# Nanobody design against an acyl-CoA thioesterase-like HotDog domain

The target was the acyl-CoA thioesterase-like N-terminal HotDog domain-containing protein from Actinomycetes bacterium.

Target sequence: MTQPEALLLERLAVVLATSPAVPYLGLRGEIVDARVVVTLPGLEQHVGDVSQRSVHGGVLAAFLETAALAMLQAHGSGDPVKALSFTSAFVRPAQVVDTYAAVDVVRIGRRIAHVRVGAWQGDVDNFVATGQGTFSLR

Starting nanobody binder, numbered sequentially: EVQLVESGGGLVQPGGSLRLSCVGSGRTSDIGSMGWYRQAPGQEPEFLARIFRDGSTWYADSVKGRFTISRDLAKSTVYLQMDYLKPEDTAVYYCNAFLRRRFEFAWGQGTQVTVSS

In silico complex, binder last:
């Protein structure tokens, strides 16, 4: 782990500890394949389809958006970030296991950031869900 | 194991100042960032300030310009200088530290700050 990743992870942990959405979602920061990601743990409270035991789509959407907000806040001055728009797409059913989200800052201006999020459970090249949006950096 | 002990709380008049200290002991090489939170009775805990090992700082809007966080890395100590205190600053003030190897937080026992005339 390099010093920049270690600092970002620590900042992310601080942000997640104070996020209102995190108690239900159970989010944590961690290093996966040398990058800082946000992790949604596989918890029974996240089940949406009891017969297939898949994660509820609303949980995945909240996870993706919360991951984007938290990562932008961690990169900045620690001030809260607001979503202006966010769109998620569910690529395939997510099993009730750990889900990892990488946040990619596509463009960042003085007041607005454009972000993409990809989430996976096993193979980083095979997303279970994706999201994108714009955020106010005030 | 890391233990954190706050000190410096007490009774102060509105407009006054206090300096809180928090000393870490035990496996202090595991300590990353250190920060301050407060909680008034019946209220949710409130983040105040945090200082990271690179010296960067984060502040809550409610205390920007009045509170200053600093640290002494050699002594594993963090300080909170609180100026222009108001009655609404009355609370128990807690120190915490991020433990890098365990990826969790250690908390102190808290120190009472009371601002009243």
């Amino acid at each position: 782990m390099t010093q920049p990743e270690a600092l970002l992870l620590e900042r992310l942990a601080v942000v997640l500890a104070t996020s209102p959405a995190v108690p239900y979602l159970g989010l944590r920061g961690e290093i996966v394949d040398a990058r800082v990601v946000v992790t949604l743990p596989g918890l029974e409270q996240h089940v949406g389809d009891v017969s297939q035991r898949s994660v509820h789509g609303g949980v995945l959407a909240a996870f993706l958006e919360t991951a984007a907000l938290a990562m932008l806040q961690a990169h900045g001055s620690g001030d809260p970030v607001k979503a202006l728009s966010f769109t998620s797409a569910f690529v395939r059913p997510a099993q009730v296991v750990d889900t990892y989200a990488a946040v990619d800052v596509v463009r960042i201006g003085r007041r607005i950031a454009h972000v993409r999020v990809g989430a996976w459970q096993g193979d980083v090249d095979n997303f279970v869900a994706t999201g994108q949006g714009t955020f106010s950096l005030r | 194991e890391v233990q954190l002990v706050e000190s410096g709380g007490g009774l102060v008049q509105p407009g006054g100042s206090l300096r809180l200290s928090c000393v870490g002991s035990g496996r202090t090489s595991d300590i990353g960032s250190m920060g301050w939170y407060r909680q008034a009775p019946g209220q949710e805990p409130e983040f105040l300030a945090r200082i990271f090992r690179d010296g960067s700082t984060w502040y809550a809007d409610s205390v920007k310009g009045r509170f200053t966080i600093s640290r002494d890395l050699a002594k594993s100590t963090v300080y909170l200088q609180m100026d222009y205190l108001k009655p609404e600053d009355t609370a128990v003030y807690y120190c915490n530290a991020f433990l890098r190897r365990r990826f969790e937080f250690a908390w102190g026992q808290g120190t009472q700050v009371t601002v009243s005339s």

All structures and changes in binding described here were predicted by computation, and none was measured.

## CDR2 and CDR3 along the target helix

Round 1 made the change Ser56Glu in the binder's CDR2, and the predicted effect was strongly negative. Ser56 had hydrogen-bonded to target Arg11. Glutamate might have been expected to suit that positive neighbor, but the variant could not be placed reliably on the target, leaving no contacts to explain the result. The starting design remained the running best.

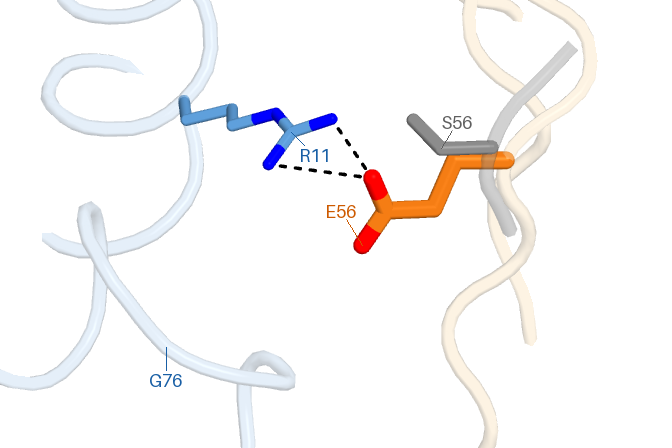
Ser56Glu near target Arg11 and Gly76, with the old side chain gray, the new one orange and target residues blue. Each close-up shows one of several predicted models, with close polar atoms joined by dashes; the text follows the consensus of the predictions, so the two can differ.

In round 2, Phe103Asn in CDR3 had a positive predicted effect and became the running best. The phenylalanine had rested against target Leu9, whereas the asparagine only grazed target Ala13 and Gly29. Lighter contact hardly explained the gain, though a small polar group may have fitted this spot more easily than a ring.

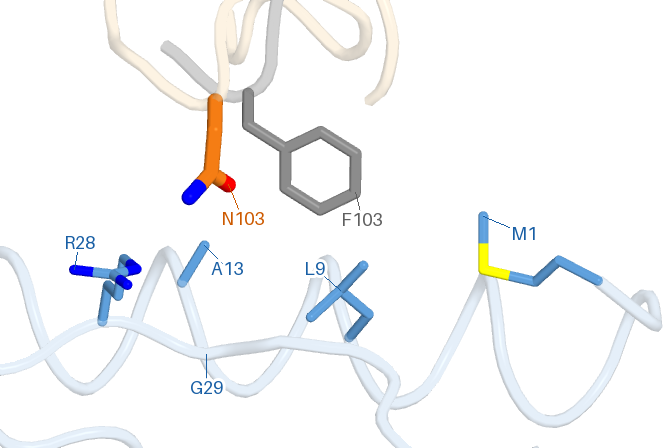
Phe103Asn with target Leu9, Ala13 and Gly29.

Round 3 tested Phe98Leu, also in CDR3, with a neutral predicted effect. Phe98 had lain against target Glu10 and Ala13, while leucine reached only Ala13, and binder Phe52 lost contact with target Val14. The reduced packing appeared tolerable, but the change was not kept.

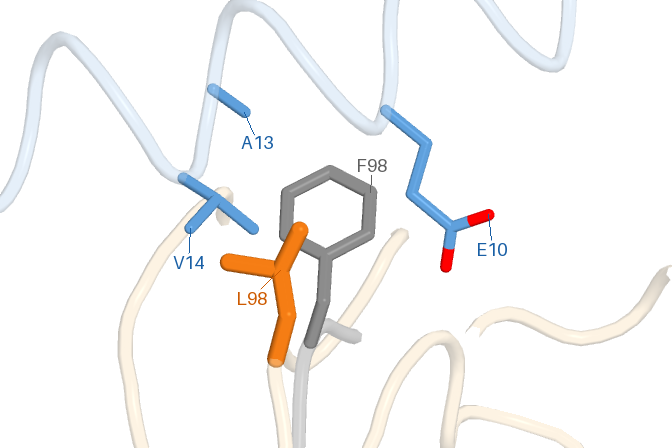
Phe98Leu with target Glu10, Ala13 and Val14.

Round 4 combined Ser56Glu with Phe98Trp, and the predicted effect was positive. Glu56 replaced the serine's hydrogen bond with a salt bridge to target Arg11, and Trp98 covered target Glu10 and Ala13 as phenylalanine had. Binder Phe52 lost contact with target Leu7, and binder Trp58 with target Ala74. Charge pairing and a broader ring could both have helped, but neither could be credited separately. Given round 1, the value of Glu56 apparently depended on the surrounding sequence. Both changes entered the running best.

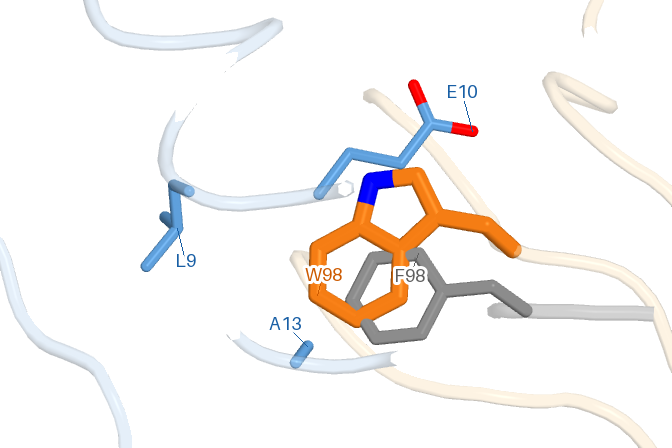
Phe98Trp, one of the paired changes, with target Leu9, Glu10 and Ala13.

For Glu56Asp with Trp98Phe, in round 5, the predicted effect was negative. Asp56 still paired with target Arg11, and Phe98 still met target Glu10 and Ala13. Binder Asp54 even gained a salt bridge to Arg11 and contact with target Leu7, while binder Trp58 regained target Ala74. These contacts did not account for the decline, and the running best kept Glu56 and Trp98.

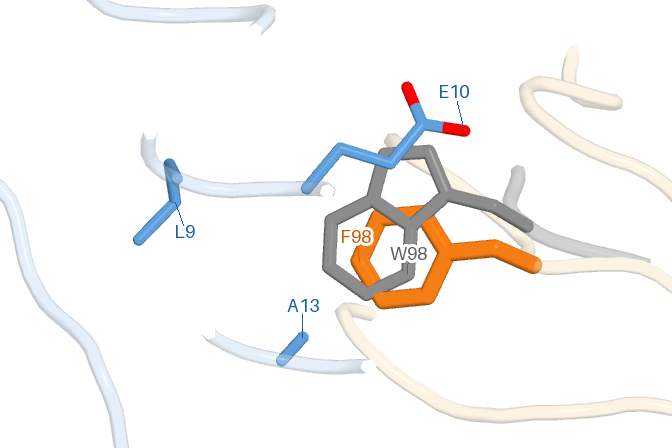
Trp98Phe, one of the paired changes, with target Leu9, Glu10 and Ala13.

## The surface around target Glu10, Arg11 and Val14

Round 6 introduced Gly32Leu in CDR1, which had a large negative predicted effect and was discarded. Gly32 had only brushed target Glu10, and the leucine variant yielded no trustworthy binding arrangement. Glycine takes little room and permits unusual backbone angles, so leucine may have crowded the site or distorted the loop.

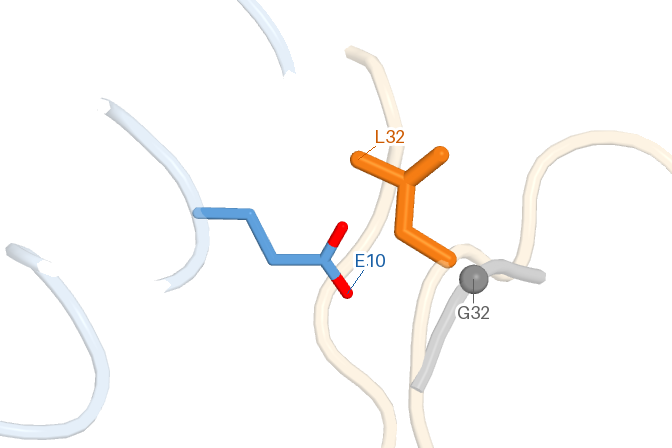
Gly32Leu, laid onto the earlier design's pose, beside target Glu10.

Round 7 paired Arg50Leu in CDR2 with Trp98Arg, and the predicted effect was again strongly negative. Arg50 had leaned on target Val14, and Trp98 on target Glu10 and Ala13. With both replaced, the modelled complex was too uncertain to interpret. A flexible, charged arginine may have been a poor substitute for the ring at 98, but either change could have been responsible. Neither was retained.

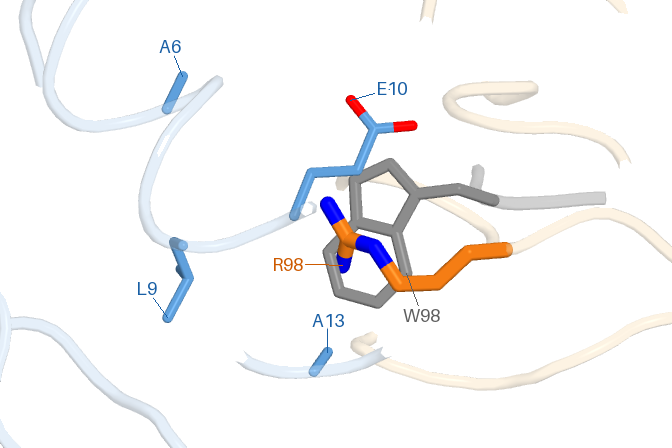
Trp98Arg, one of the paired changes, with target Ala6, Leu9, Glu10 and Ala13.

Reversing a charge with Glu56Arg in round 8 gave a negative predicted effect. The salt bridge to target Arg11 gave way to two positive side chains lying against each other, although Arg56 also hydrogen-bonded to the backbone of target His75 and Gly76. Binder Asp54, Trp58 and Trp98 picked up contacts with target Leu7, Ala74 and Val14, respectively. Meanwhile, binder Ser33 lost a hydrogen bond to target Glu10, and binder Phe47 and Trp58 drew away from target Thr18 and Val14, respectively. Repulsion probably outweighed the gains, and Glu56 stayed.

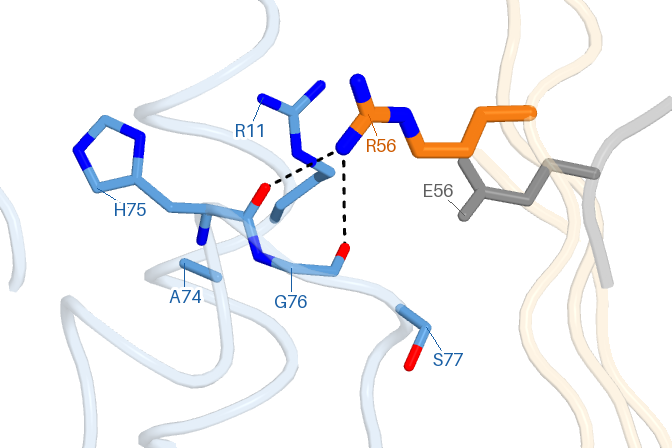
Glu56Arg with target Arg11, His75 and Gly76.

In round 9, the predicted effect of Arg53Ser in CDR2 was positive. Arg53 had made no consistent contact with the target, whereas Ser53 engaged target Glu10 through both side-chain and backbone hydrogen bonds. Binder Ser33 gave up a hydrogen bond to that glutamate, and binder Asp54 gained contact with target Leu7. A short hydroxyl side chain seemed better placed to meet the carboxylate than the long arginine, despite the latter's complementary charge. This design became the running best.

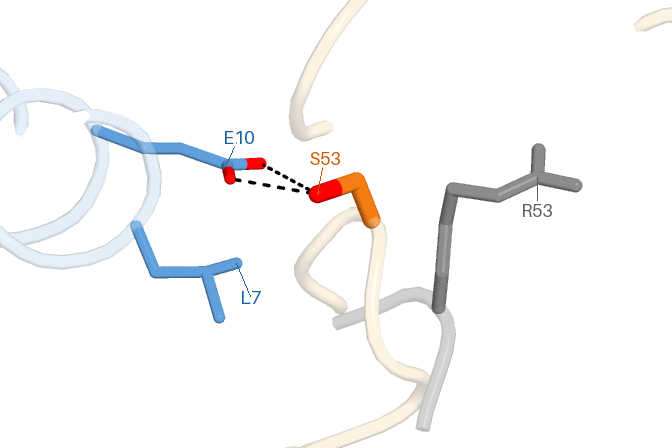
Arg53Ser with target Leu7 and Glu10.

## The CDR3 loop

Round 10 restored the original residue with Asn103Phe, and the predicted effect was strongly negative. In the running best, Asn103 hydrogen-bonded to the backbone of Gly29, on a target strand. Phenylalanine could not supply that bond and settled against target Met1 and Leu9. Binder Ser53 also lost its hydrogen bonds to target Glu10, although binder Ser33 regained one, and binder Phe105 left target Ala17. The ring may therefore have shifted the binder as a whole. As in round 2, asparagine was preferred, and it stayed.

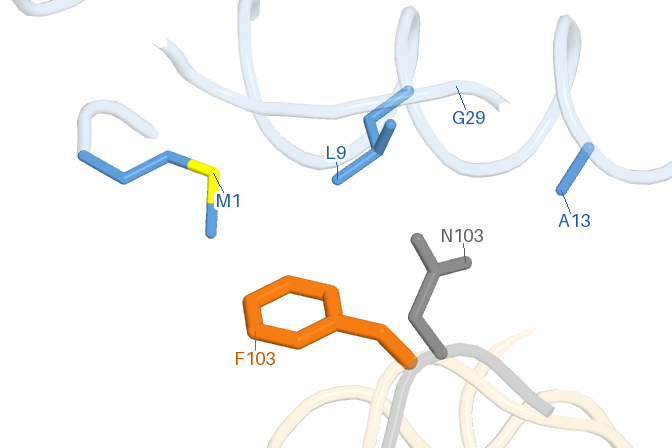
Asn103Phe with target Met1, Leu9, Ala13 and Gly29.

Arg100Thr and Arg101Leu, made together in round 11, had a negative predicted effect and were dropped. Neither position held a stable contact with the target before or after, so direct interactions offered no explanation. An altered loop shape or the loss of positive charge may have contributed.

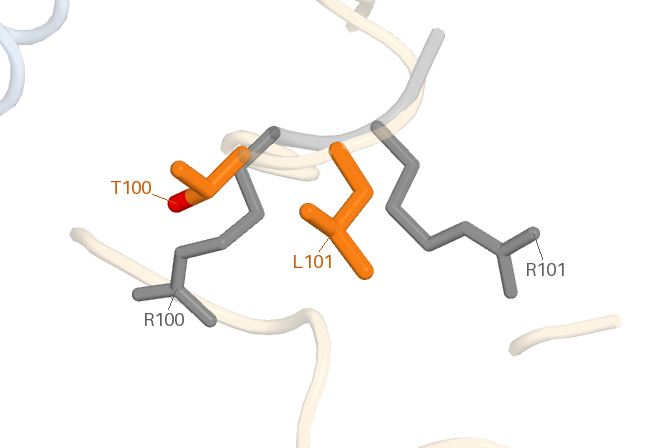
Arg100Thr and Arg101Leu, with no target residue near enough to be drawn.

## CDR2 and CDR1 from target Leu7 to Val14

Round 12 tested Arg50Ile, for which the predicted effect was neutral. Isoleucine sat against target Val14 just as arginine had, suggesting that the contact depended on hydrocarbon surface rather than charge. This cast more suspicion on Trp98Arg in round 7, though leucine at 50 was never tested alone. The running best kept Arg50.

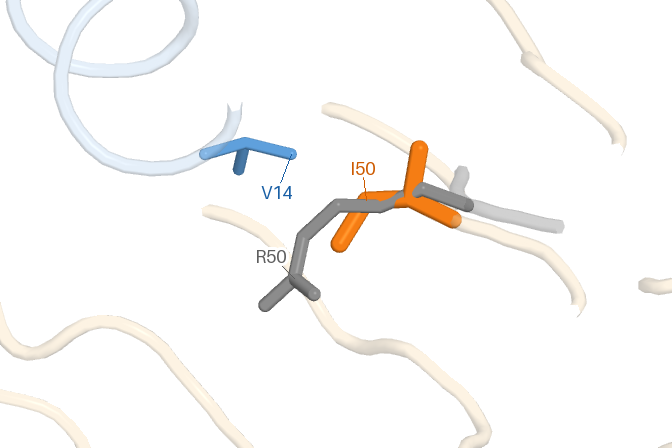
Arg50Ile beside target Val14.

A negative predicted effect followed Asp54Trp in CDR2 in round 13. Asp54 had touched target Leu7 and formed a salt bridge with target Arg11. Tryptophan spread across Leu7, Glu10 and Arg11, but the salt bridge disappeared, as did the hydrogen bonds from neighboring binder Ser53 to Glu10. The bulky ring appeared to gain packing at the expense of polar contacts, and it was not adopted.

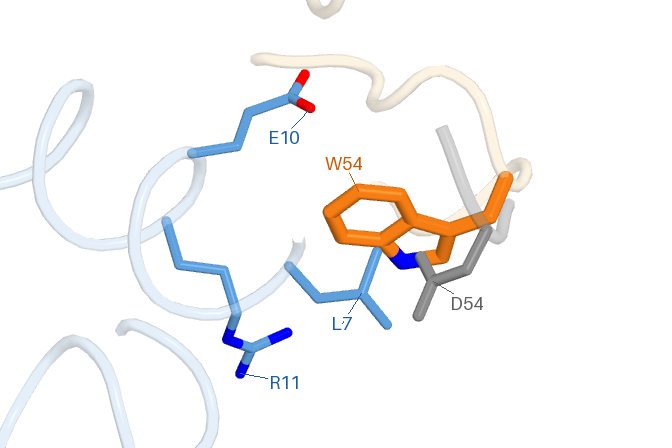
Asp54Trp with target Leu7, Glu10 and Arg11.

Round 14 made the change Gly32Ile, and the predicted effect was negative. Isoleucine pressed against target Glu10, which glycine had scarcely reached, placing a nonpolar group beside a carboxylate involved in hydrogen bonding. Together with round 6, this suggested that bulky hydrophobic residues suited the position poorly. Gly32 remained.

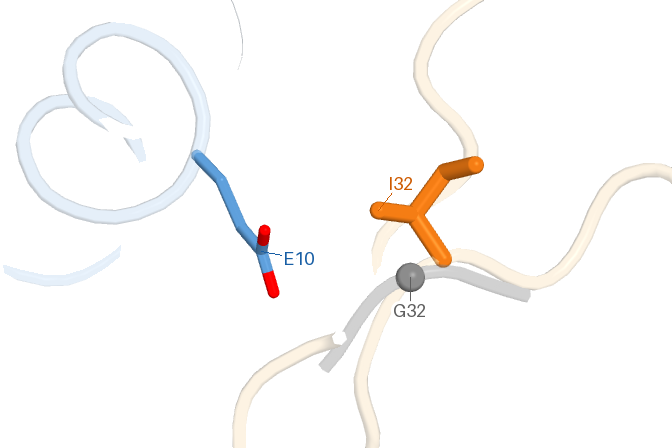
Gly32Ile beside target Glu10.

In round 15, Asp54Asn was neutral in its predicted effect and was not carried forward. Asparagine preserved the contact with target Leu7 but lost the salt bridge to target Arg11, while binder framework residue Tyr37 gained a hydrogen bond to target Thr18. The charge at 54 thus seemed dispensable, which pointed to bulk and the disruption of Ser53 as the likelier problems in round 13.

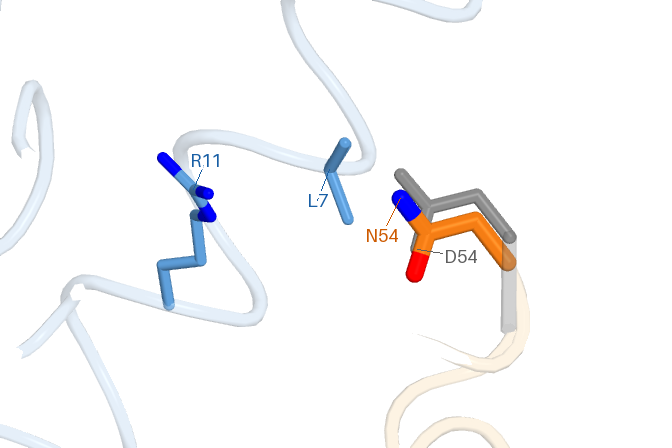
Asp54Asn with target Leu7 and Arg11.

## The whole interface

The best design overall came from round 9 and carried Arg53Ser, Ser56Glu, Phe98Trp and Phe103Asn. Relative to the start, the predicted effect on binding was strongly positive, although confidence in the modelled interface was only moderate.

Final binder sequence: EVQLVESGGGLVQPGGSLRLSCVGSGRTSDIGSMGWYRQAPGQEPEFLARIFSDGETWYADSVKGRFTISRDLAKSTVYLQMDYLKPEDTAVYYCNAWLRRRNEFAWGQGTQVTVSS

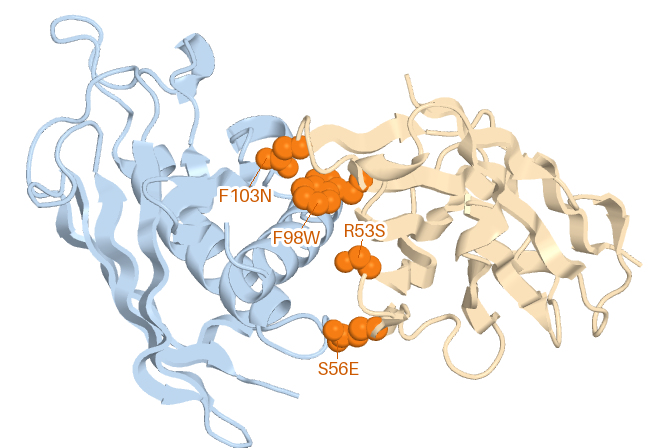
The final complex, with the target pale blue, the binder pale orange and side chains that differ from the start as orange spheres.

The predictions favored a binder that covered the target helix from Leu7 to Ala17 with aromatic side chains. Binder Phe52 lay over Glu10, Arg11 and Val14, Trp98 over Leu9, Glu10 and Ala13, and Phe105 over Ala13, Val14 and Ala17. Binder Trp58 spanned Arg11, Val14, Val15 and the target loop at Ser77 and Gly78, hydrogen-bonding to the Ser77 backbone. Binder Lys64 paired with target Asp79, which also lay near the like charge of binder Asp61. Of these binder positions, only 98 was varied, and tryptophan was favored there only in combination with Glu56.

Around this core, the predictions favored well-placed polar groups: serine at binder position 53 for target Glu10, alongside the backbone bond from Ser33; glutamate at 56 for target Arg11, in the company of Trp98 and Asn103; and asparagine at 103 for the target Gly29 backbone. Position 54 accepted aspartate or asparagine, and position 50 accepted arginine or isoleucine against target Val14. The predictions argued against a positive charge at 56, bulky hydrophobic side chains at 32, 54 or 103, the pairing of Leu50 with Arg98, and replacing Arg100 and Arg101 together with threonine and leucine.